The surface this antibody Fv covers is mostly loops, with a few strand residues alongside, on a bacterial cupin domain-containing protein. It mixes charged side chains with glycines, prolines and small hydrophobic patches.

Target sequence: MKGGNPMEAKTFEVKTPLLTGGRSIMPLARTDLVSVGLNFYSPGRKNSLHTHPGEDHAFVVLDGQVTFYDKDDNATVLKKGQGIMLPEGWYYRFENTGARPLALLRFSAWKQGRKIARVEATGRTRGEDATEYEHVDGTPVEGQYWELS

Starting Fv: VH: DVQLQESGPSLVKPSQTLSLTCSVTGDSITDGLWSWIRKFPGNRLEYMGYVSGSGSTYYNPSLKSRISITRDTSKNQYYLDLNSVTTEDTATYYCANEDLAYWGQGTLVTVSA VL: DIVLTQSPATLSVTPGNSVSLSCRASQSVEKYLHWYQQKSHESPRLLIKAASFLASGIPSRFSGSGSGTDFTLSINSVETEDFGMYFCQQLNEFPLTFGGGTKLEIK

Co-folded model of the target and the binder:
């Protein structure tokens, strides 16, 4: 099965290269309808305000603390064991506002057959969907990993 | 990669505000955390706080009422203000990046009448 | 705050011999521990990242081990330029904290 829906169940591990600074996005598993990823953010790291037309997102905090902001900068603070559902079209950004590294599990789901680009708050569409590729902004510690304990 | 350099006065009188500048090259201060640390006589190091790329701050509770850390992104600089200093604030002051991998060279500040 | 306790406070060694320096954390810092060398009138020099990763430009006679609460910096065949202060520092949570240091001196 290449470039399409998996034919069999596929297991994955919740881990990512260890960062002492920076942030990363690690794809863990996907089908044509759902993806699972791991965001790992050092304290103070953040993303930009954006939305995903046609795609729902959910996040679960595995470790640390995160603040989600909506388009009006209303804040929602989440800690380990808490999550948030972000329906399609909802604008959000988040930041690690805690004292420790943030591990944030992401689930994405989209309507069958749609290809969804990230839309920034300015209205600009980012052409590439980085959620499907490993993205690292920082210096991973070679040979070391953050793992769910 | 990242280079940091402290600047400011080397002598401050008690009860005044100690003000220092950190100039950063090789990275933008609009992301990450930008820290201040000090080393007392006798080799004790103390983490003082940070300003984040979004402008959020953290201050060590031991300094919370006296410390302010600010930034100017157009100059790629960030600043330490420590109010109401005493002779116990005499130390070498360092700026550093978020995981303290890169430090400035340090500046000795003496608090003396 | 996470307290880091370094031992011994002073370690006297003849060049050519090997030594180990201890750092104990009051609670787990996982792998988030750095080791620094600091000589008189210099800024701290990063030796070991994340408990065990040798920083760029650091001689291979330095090594780090441990996770959780107990950490060790080892120097194989100490050289005369290695004398000075050694600090551990945790970055598992703010405020970041430092050990009290171990002075490595000539015997």
């Amino acid at each position: 099965m290449k470039g399409g829906n998996p034919m069999e169940a596929k297991t994955f591990e919740v881990k990512t290269p260890l960062l002492t600074g920076g942030r990363s996005i690690m794809p863990l598993a996907r089908t044509d309808l759902v993806s699972v990823g791991l965001n790992f953010y050092s304290p103070g790291r953040k993303n930009s305000l954006h939305t995903h037309p046609g795609e729902d997102h959910a996040f679960v905090v595995l470790d640390g603390q995160v603040t989600f902001y909506d388009k009006d900068d209303n804040a929602t603070v989440l800690k380990k064991g808490q999550g948030i559902m972000l329906p399609e079209g909802w604008y959000y950004r988040f930041e690690n506002t805690g004292a420790r590294p943030l591990a944030l599990l992401r689930f994405s789901a989209w309507k069958q057959g749609r290809k969804i680009a990230r839309v920034e708050a300015t209205g600009r569409t980012r052409g590439e969907d980085a959620t499907e590729y490993e993205h690292v902004d920082g210096t991973p510690v070679e040979g070391q990993y953050w793992e769910l304990s | 990669d990242v280079q940091l350099q402290e600047s400011g006065p080397s002598l401050v009188k008690p009860s005044q505000t100690l003000s220092l500048t950190c100039s950063v090259t090789g990275d933008s201060i609009t992301d990450g955390l930008w820290s201040w640390i000090r080393k007392f006589p006798g080799n004790r190091l103390e983490y003082m706080g940070y300003v984040s790329g979004s402008g959020s701050t953290y201050y060590n509770p031991s300094l919370k009422s006296r410390i302010s850390i600010t930034r100017d992104t157009s100059k790629n600089q960030y600043y330490l203000d420590l109010n109401s200093v005493t002779t116990e604030d005499t130390a070498t002051y360092y700026c550093a990046n978020e995981d303290l991998a890169y430090w400035g060279q340090g500046t000795l500040v003496t608090v003396s009448a | 705050d996470i307290v880091l306790t370094q031992s011994p406070a002073t370690l006297s060694v003849t060049p050519g011999n090997s030594v180990s320096l201890s750092c104990r954390a009051s609670q787990s810092v996982e792998k988030y521990l750095h080791w620094y060398q600091q000589k008189s009138h210099e800024s701290p020099r990063l030796l070991i990242k994340a408990a065990s990763f040798l920083a760029s430009g650091i001689p291979s006679r330095f090594s780090g081990s441990g996770s959780g609460t107990d950490f060790t910096l080892s120097i194989n065949s100490v050289e005369t330029e290695d004398f000075g202060m050694y600090f551990c520092q945790q970055l598992n949570e703010f405020p970041l904290t430092f050990g009290g240091g171990t002075k490595l001196e000539i015997k």

All the structures and effects described here are computed, with each predicted complex judged at its interface, and none is measured. HC and LC mark the binder's heavy and light chains, and residues without either label belong to the target. Numbering runs sequentially along each chain and follows no antibody scheme.

At the start, the heavy chain covers the Pro43 to Lys46 loop and nearby Glu95. The light chain lies over Leu18, Ala99 to Pro101 and the region around Val141, and both chains reach Thr20. Each variant is built on the baseline, meaning the best design so far, and is compared with it.

The first variant is HC Gly53→Ala, in CDR-H2, where the glycine only grazes Lys46. The modelled interaction gets weaker. Alanine makes the same marginal contact, while the backbone hydrogen bond from HC Thr30 to Lys46 disappears. Possibly even a methyl group disturbs the fit here, or the loop needs a backbone shape that glycine adopts most easily. The glycine stays.

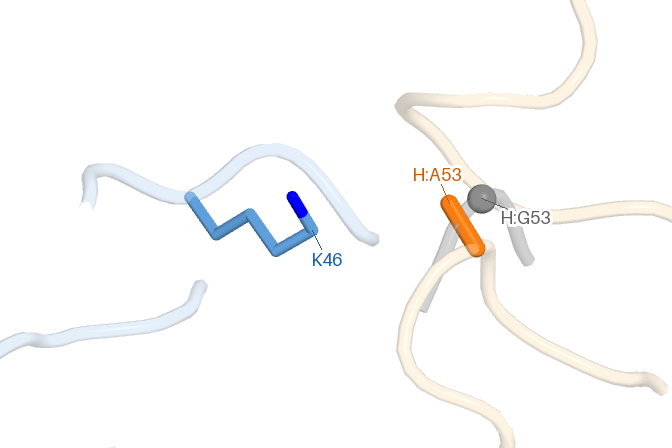
HC Gly53→Ala beside the target's Lys46, with the old side chain in gray, the new one in orange and target residues in blue. The close-ups each come from a single predicted structure, whose polar contacts are dashed; the text goes by what most predictions agree on, which may be fewer bonds.

LC Phe94→His changes a CDR-L3 ring that rests against Pro43 and Ala99. This is expected to reduce affinity, and the baseline is unchanged. Histidine keeps the contact with Ala99 but loses Pro43. A smaller, more polar ring is probably a poorer cover for this nonpolar patch.

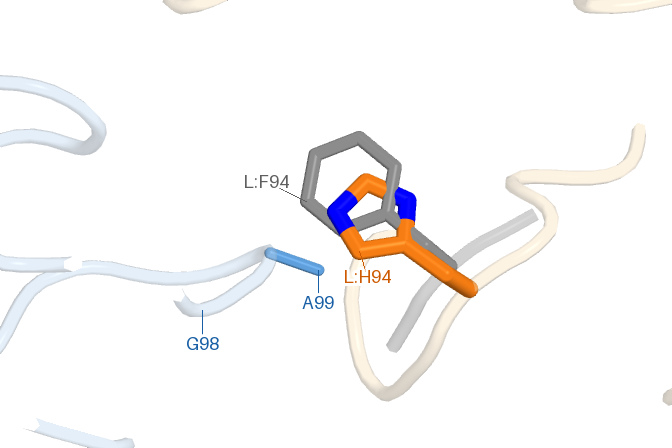
LC Phe94→His near Gly98 and Ala99, with the old binder overlaid on the new pose.

In CDR-H1, HC Leu33→Arg replaces a side chain lying against Pro43 and Gly44. The mutation is predicted to be harmless, but with no real gain it is not kept. Arginine preserves that packing and hydrogen bonds to the backbone of Asn96 and Gly98, and HC Ser56 picks up a bond to Glu95. Meanwhile, HC Asp31 stops packing against Arg45, and HC Glu98 loses its contacts with Gly21 and Gly22. The gains and losses seem to cancel.

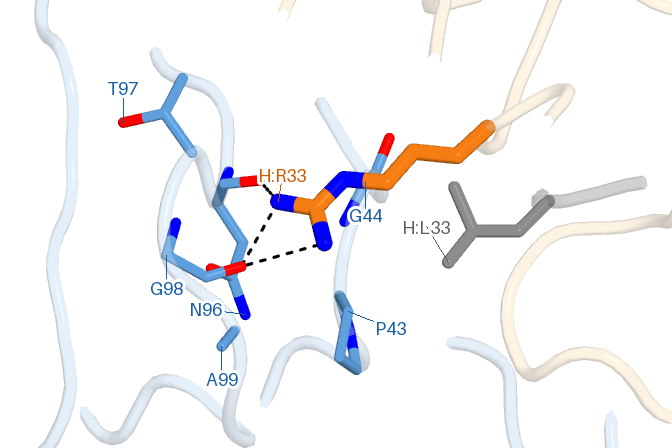
HC Leu33→Arg with Pro43, Gly44 and the stretch from Asn96 to Ala99.

HC Ser54→Asp alters a CDR-H2 serine that sits against Lys46 and hydrogen bonds to Glu95. The modelled interaction gets much weaker, so serine remains. Both contacts are gone, and the new carboxylate lies close to that of Glu95. Trading a hydrogen bond donor for a repelling charge is the likely problem. A new salt bridge from HC Asp27 to Arg45 and a bond from LC Lys49 to the Leu19 backbone do not make up for it.

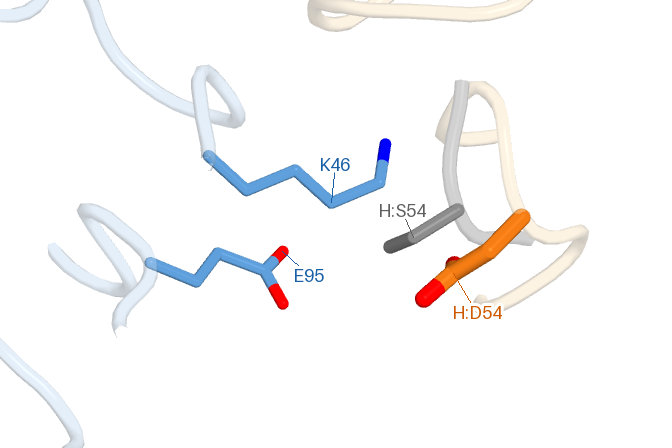
HC Ser54→Asp next to Lys46 and Glu95.

Over in CDR-L3, LC Leu91→Tyr swaps out a leucine in contact with Thr20. This mutation is expected to enhance affinity, and the variant becomes the baseline. The tyrosine packs against Pro101 in place of Thr20, and HC Glu98 no longer rests on Gly21. Aromatic rings often pair well with the nonpolar face of proline, which may be why the exchange pays off.

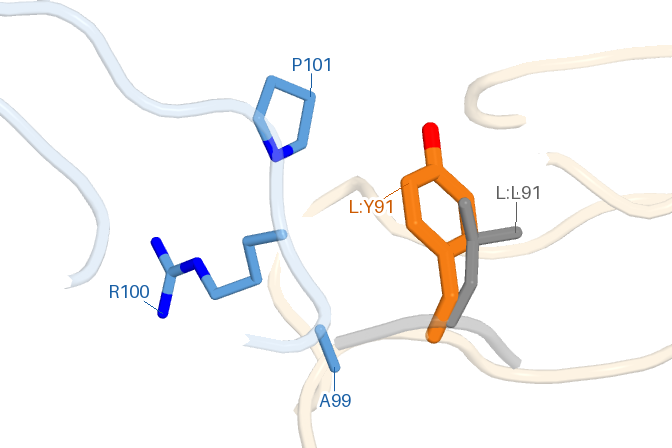
LC Leu91→Tyr with Ala99, Arg100 and Pro101, with the old binder superimposed on the new pose.

HC Gly32→Ser + Tyr50→Arg changes CDR-H1 and CDR-H2 together. The glycine has a backbone-to-backbone hydrogen bond with Gly44, and the tyrosine just brushes Thr97. Predicted affinity is essentially unchanged, and neither mutation is carried forward. The arginine bonds to the Thr97 backbone, but the serine has no stable contact. HC Asp31 also loses its packing and salt bridge with Arg45 and its bond to the Lys46 backbone. One mutation may be offsetting the other, though the pair cannot show that.

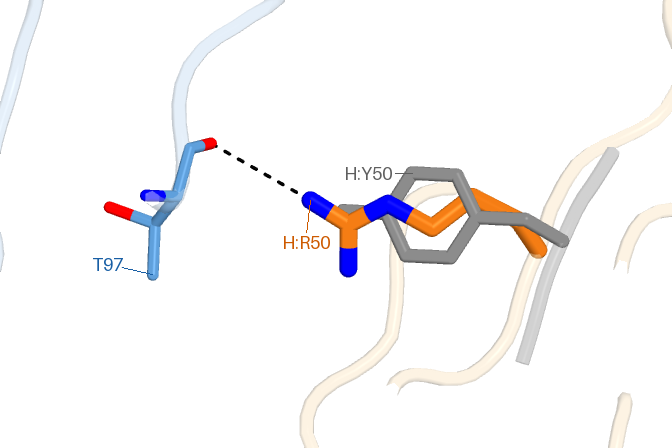
The HC Tyr50→Arg mutation beside Thr97.

HC Leu33→Tyr returns to the leucine on Pro43 and Gly44. The modelled interaction is about as strong as before, so the baseline keeps leucine. Tyrosine retains the original packing, extends it to Thr97 and Gly98, and hydrogen bonds to the backbone from Asn96 to Gly98. The contacts do not explain why this brings no benefit. As with arginine, touching more of the target is not enough in itself.

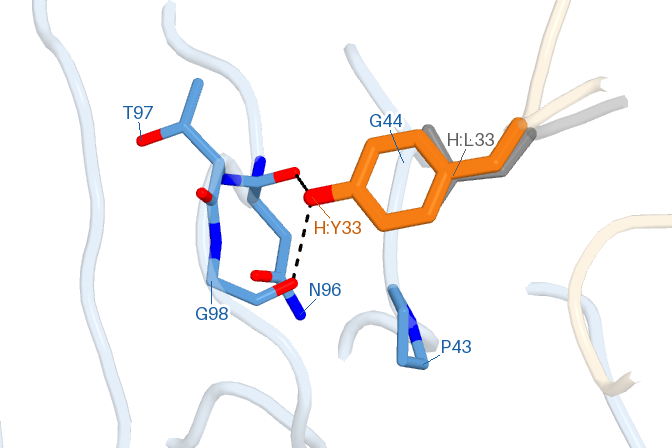
HC Leu33→Tyr with Pro43, Gly44, Asn96, Thr97 and Gly98.

HC Glu98→Gln + LC Phe94→Val alters both CDR3 loops. The glutamate forms a salt bridge with Arg45 and bonds to the Gly22 backbone, while the phenylalanine, in this baseline, lies on Gly98 and Ala99. The pair is predicted to be very harmful and is dropped. The complex has no reliable pose from which to read new contacts. Glutamine removes the charge facing Arg45 and valine removes much of a hydrophobic surface, so either or both could be responsible.

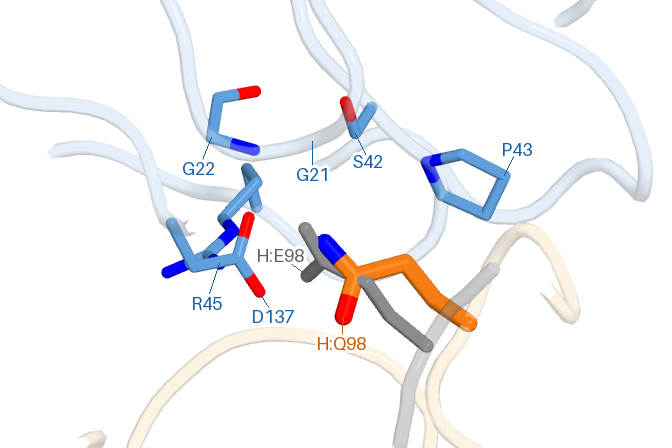
The HC Glu98→Gln mutation with Gly21, Gly22, Ser42, Pro43, Arg45 and Asp137.

HC Gly53→Trp puts the largest side chain where glycine hardly meets Lys46. A large drop in affinity is expected, and the baseline stands. The prediction settles on no trustworthy binding arrangement. Taken with the alanine result, this suggests that the position has little tolerance for a side chain, and that a sparse contact need not mean there is space to fill.

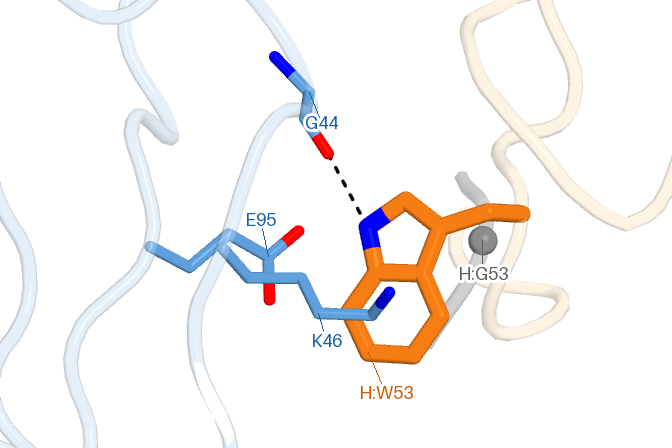
HC Gly53→Trp near Gly44, Lys46 and Glu95.

HC Asp31→Leu + Gly53→Phe combines a change at that same glycine with one in CDR-H1. The aspartate packs against Arg45, forms salt bridges with Arg45 and Lys46, and bonds to the Lys46 backbone, although it also sits near the like-charged Asp137. The modelled interaction weakens sharply, and both mutations are discarded. Again the placement is too uncertain to interpret. Phenylalanine could be enough to cause this, given the other substitutions at HC Gly53, so the cost of losing the aspartate is unknown.

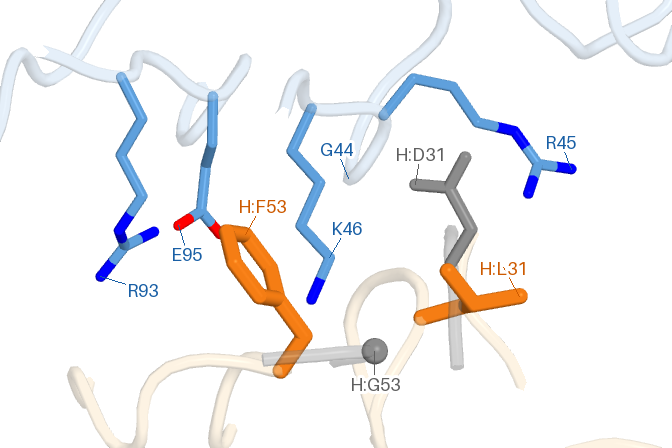
HC Asp31→Leu + Gly53→Phe with Gly44, Arg45, Lys46, Arg93 and Glu95.

In HC Thr30→Ser + LC Phe53→Lys, the CDR-H1 threonine bonds to Lys46 through its backbone, and the CDR-L2 phenylalanine rests on Leu18 and Gln144. Together they are expected to reduce affinity greatly, so the baseline holds. Serine keeps the backbone bond, while lysine keeps Gln144 but loses Leu18. That makes the lost hydrophobic contact the more likely cause, although neither mutation is tested alone.

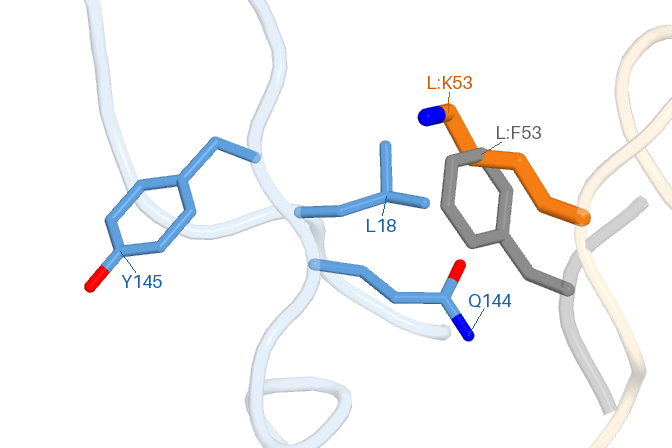
The LC Phe53→Lys mutation with Leu18, Gln144 and Tyr145.

HC Thr30→Ser + Leu33→Gly pairs the same threonine mutation, at the backbone bond to Lys46, with removal of the side chain on Pro43 and Gly44. This combination is predicted to be helpful, and both mutations join LC Tyr91 in the baseline.

HC Ser30 now only skims Lys46, but HC Gly33 makes a backbone-to-backbone hydrogen bond with Pro43. HC Gly53 gains a similar bond with Gly44, the backbone of HC Ser54 bonds to Glu95, and HC Asp27 forms a salt bridge with Arg45. HC Asp31 gives up its salt bridge to Arg45 and its bond to the Lys46 backbone, but it also escapes Asp137. Less bulk plausibly lets the heavy-chain backbone settle against the target loop, though the credit belongs to the pair.

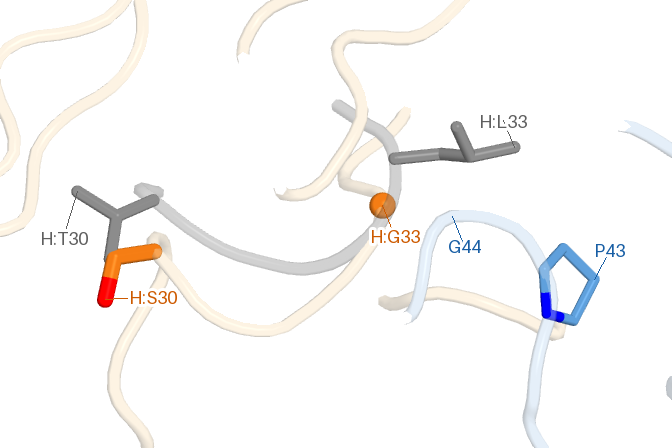
HC Thr30→Ser + Leu33→Gly with Pro43 and Gly44.

HC Ser54→Arg replaces a serine that now holds Glu95 through both its side chain and its backbone. The modelled interaction becomes far weaker, and serine is retained. Arginine does form a salt bridge with Glu95 and packs against Lys46 and Arg93, but this brings it close to the positive charge of Arg93. Among other shifts, the bonds from HC Gly53 to Gly44 and from HC Asn97 to the Thr20 backbone are lost. With either charge faring badly, this spot between acidic and basic residues seems to suit a small, neutral hydrogen bond donor.

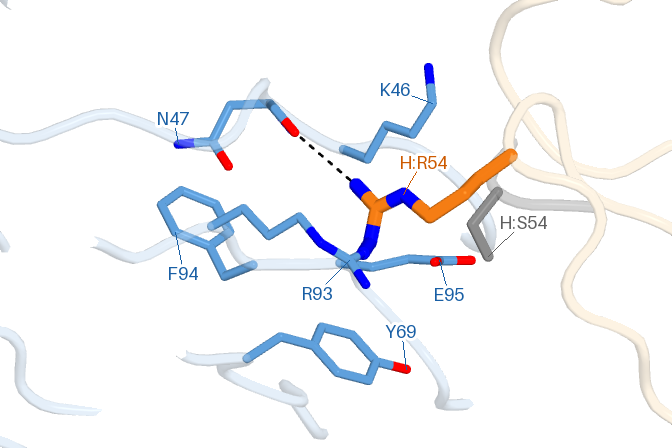
HC Ser54→Arg among Lys46, Asn47, Tyr69, Arg93, Phe94 and Glu95 of the target.

LC Phe94→Leu puts an aliphatic side chain in place of the ring on Gly98 and Ala99. It is predicted to be strongly harmful and is not adopted. Leucine reaches only Ala99. HC Asn97 and HC Ala101 lose Thr20, and HC Ser54 loses its backbone bond to Glu95, despite a few gains such as a restored salt bridge from HC Asp31 to Arg45. Considering histidine too, the site appears to want a ring that is both broad and nonpolar.

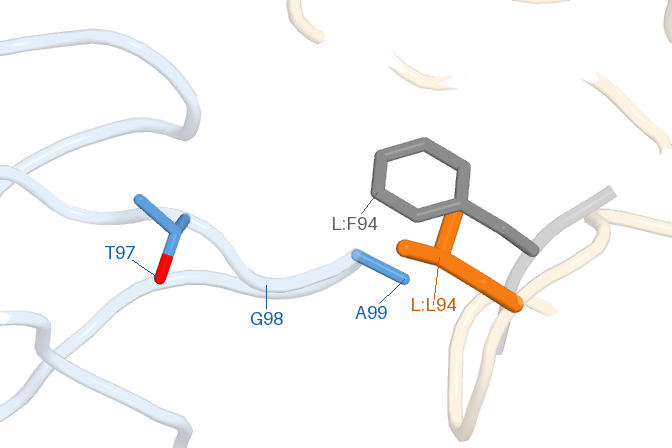
LC Phe94→Leu with Thr97, Gly98 and Ala99.

The best design overall therefore carries HC Thr30→Ser + Leu33→Gly and LC Leu91→Tyr. Its modelled interaction is much stronger than that of the starting Fv, although the predicted interface is only moderately confident.

Final Fv: VH: DVQLQESGPSLVKPSQTLSLTCSVTGDSISDGGWSWIRKFPGNRLEYMGYVSGSGSTYYNPSLKSRISITRDTSKNQYYLDLNSVTTEDTATYYCANEDLAYWGQGTLVTVSA VL: DIVLTQSPATLSVTPGNSVSLSCRASQSVEKYLHWYQQKSHESPRLLIKAASFLASGIPSRFSGSGSGTDFTLSINSVETEDFGMYFCQQYNEFPLTFGGGTKLEIK

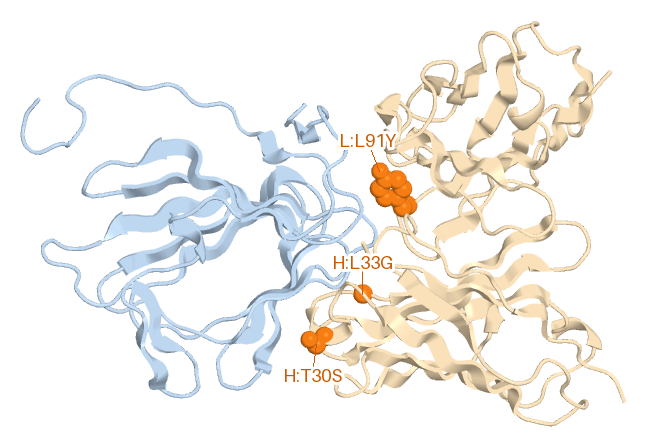
The whole final complex, with the target in pale blue, the binder in pale orange and the side chains that differ from the start as orange spheres.

For this target, the predictions favor aromatic side chains on the light chain: tyrosine at LC 91 against Pro101, phenylalanine at LC 94 over Gly98 and Ala99, and probably phenylalanine at LC 53 on Leu18. On the heavy chain they favor small residues that let the backbone reach Pro43 and Gly44. That means glycine at HC 53 and, together with HC Ser30, glycine at HC 33, while serine at HC 54 supplies the hydrogen bonding to Glu95.

Around this core, the final model has acidic partners for the target's arginines, with HC Asp27 and HC Glu98 at Arg45 and LC Glu30 at Arg100. CDR-H3 also holds the Thr20 to Gly22 loop. None of these contacts is tested by a single mutation, so their individual worth is less certain.

The predictions argue against adding a side chain at HC 53, placing either charge at HC 54, or making LC 94 smaller or more polar. Larger residues at HC 33 are tolerated, but their extra contacts bring no expected gain in affinity.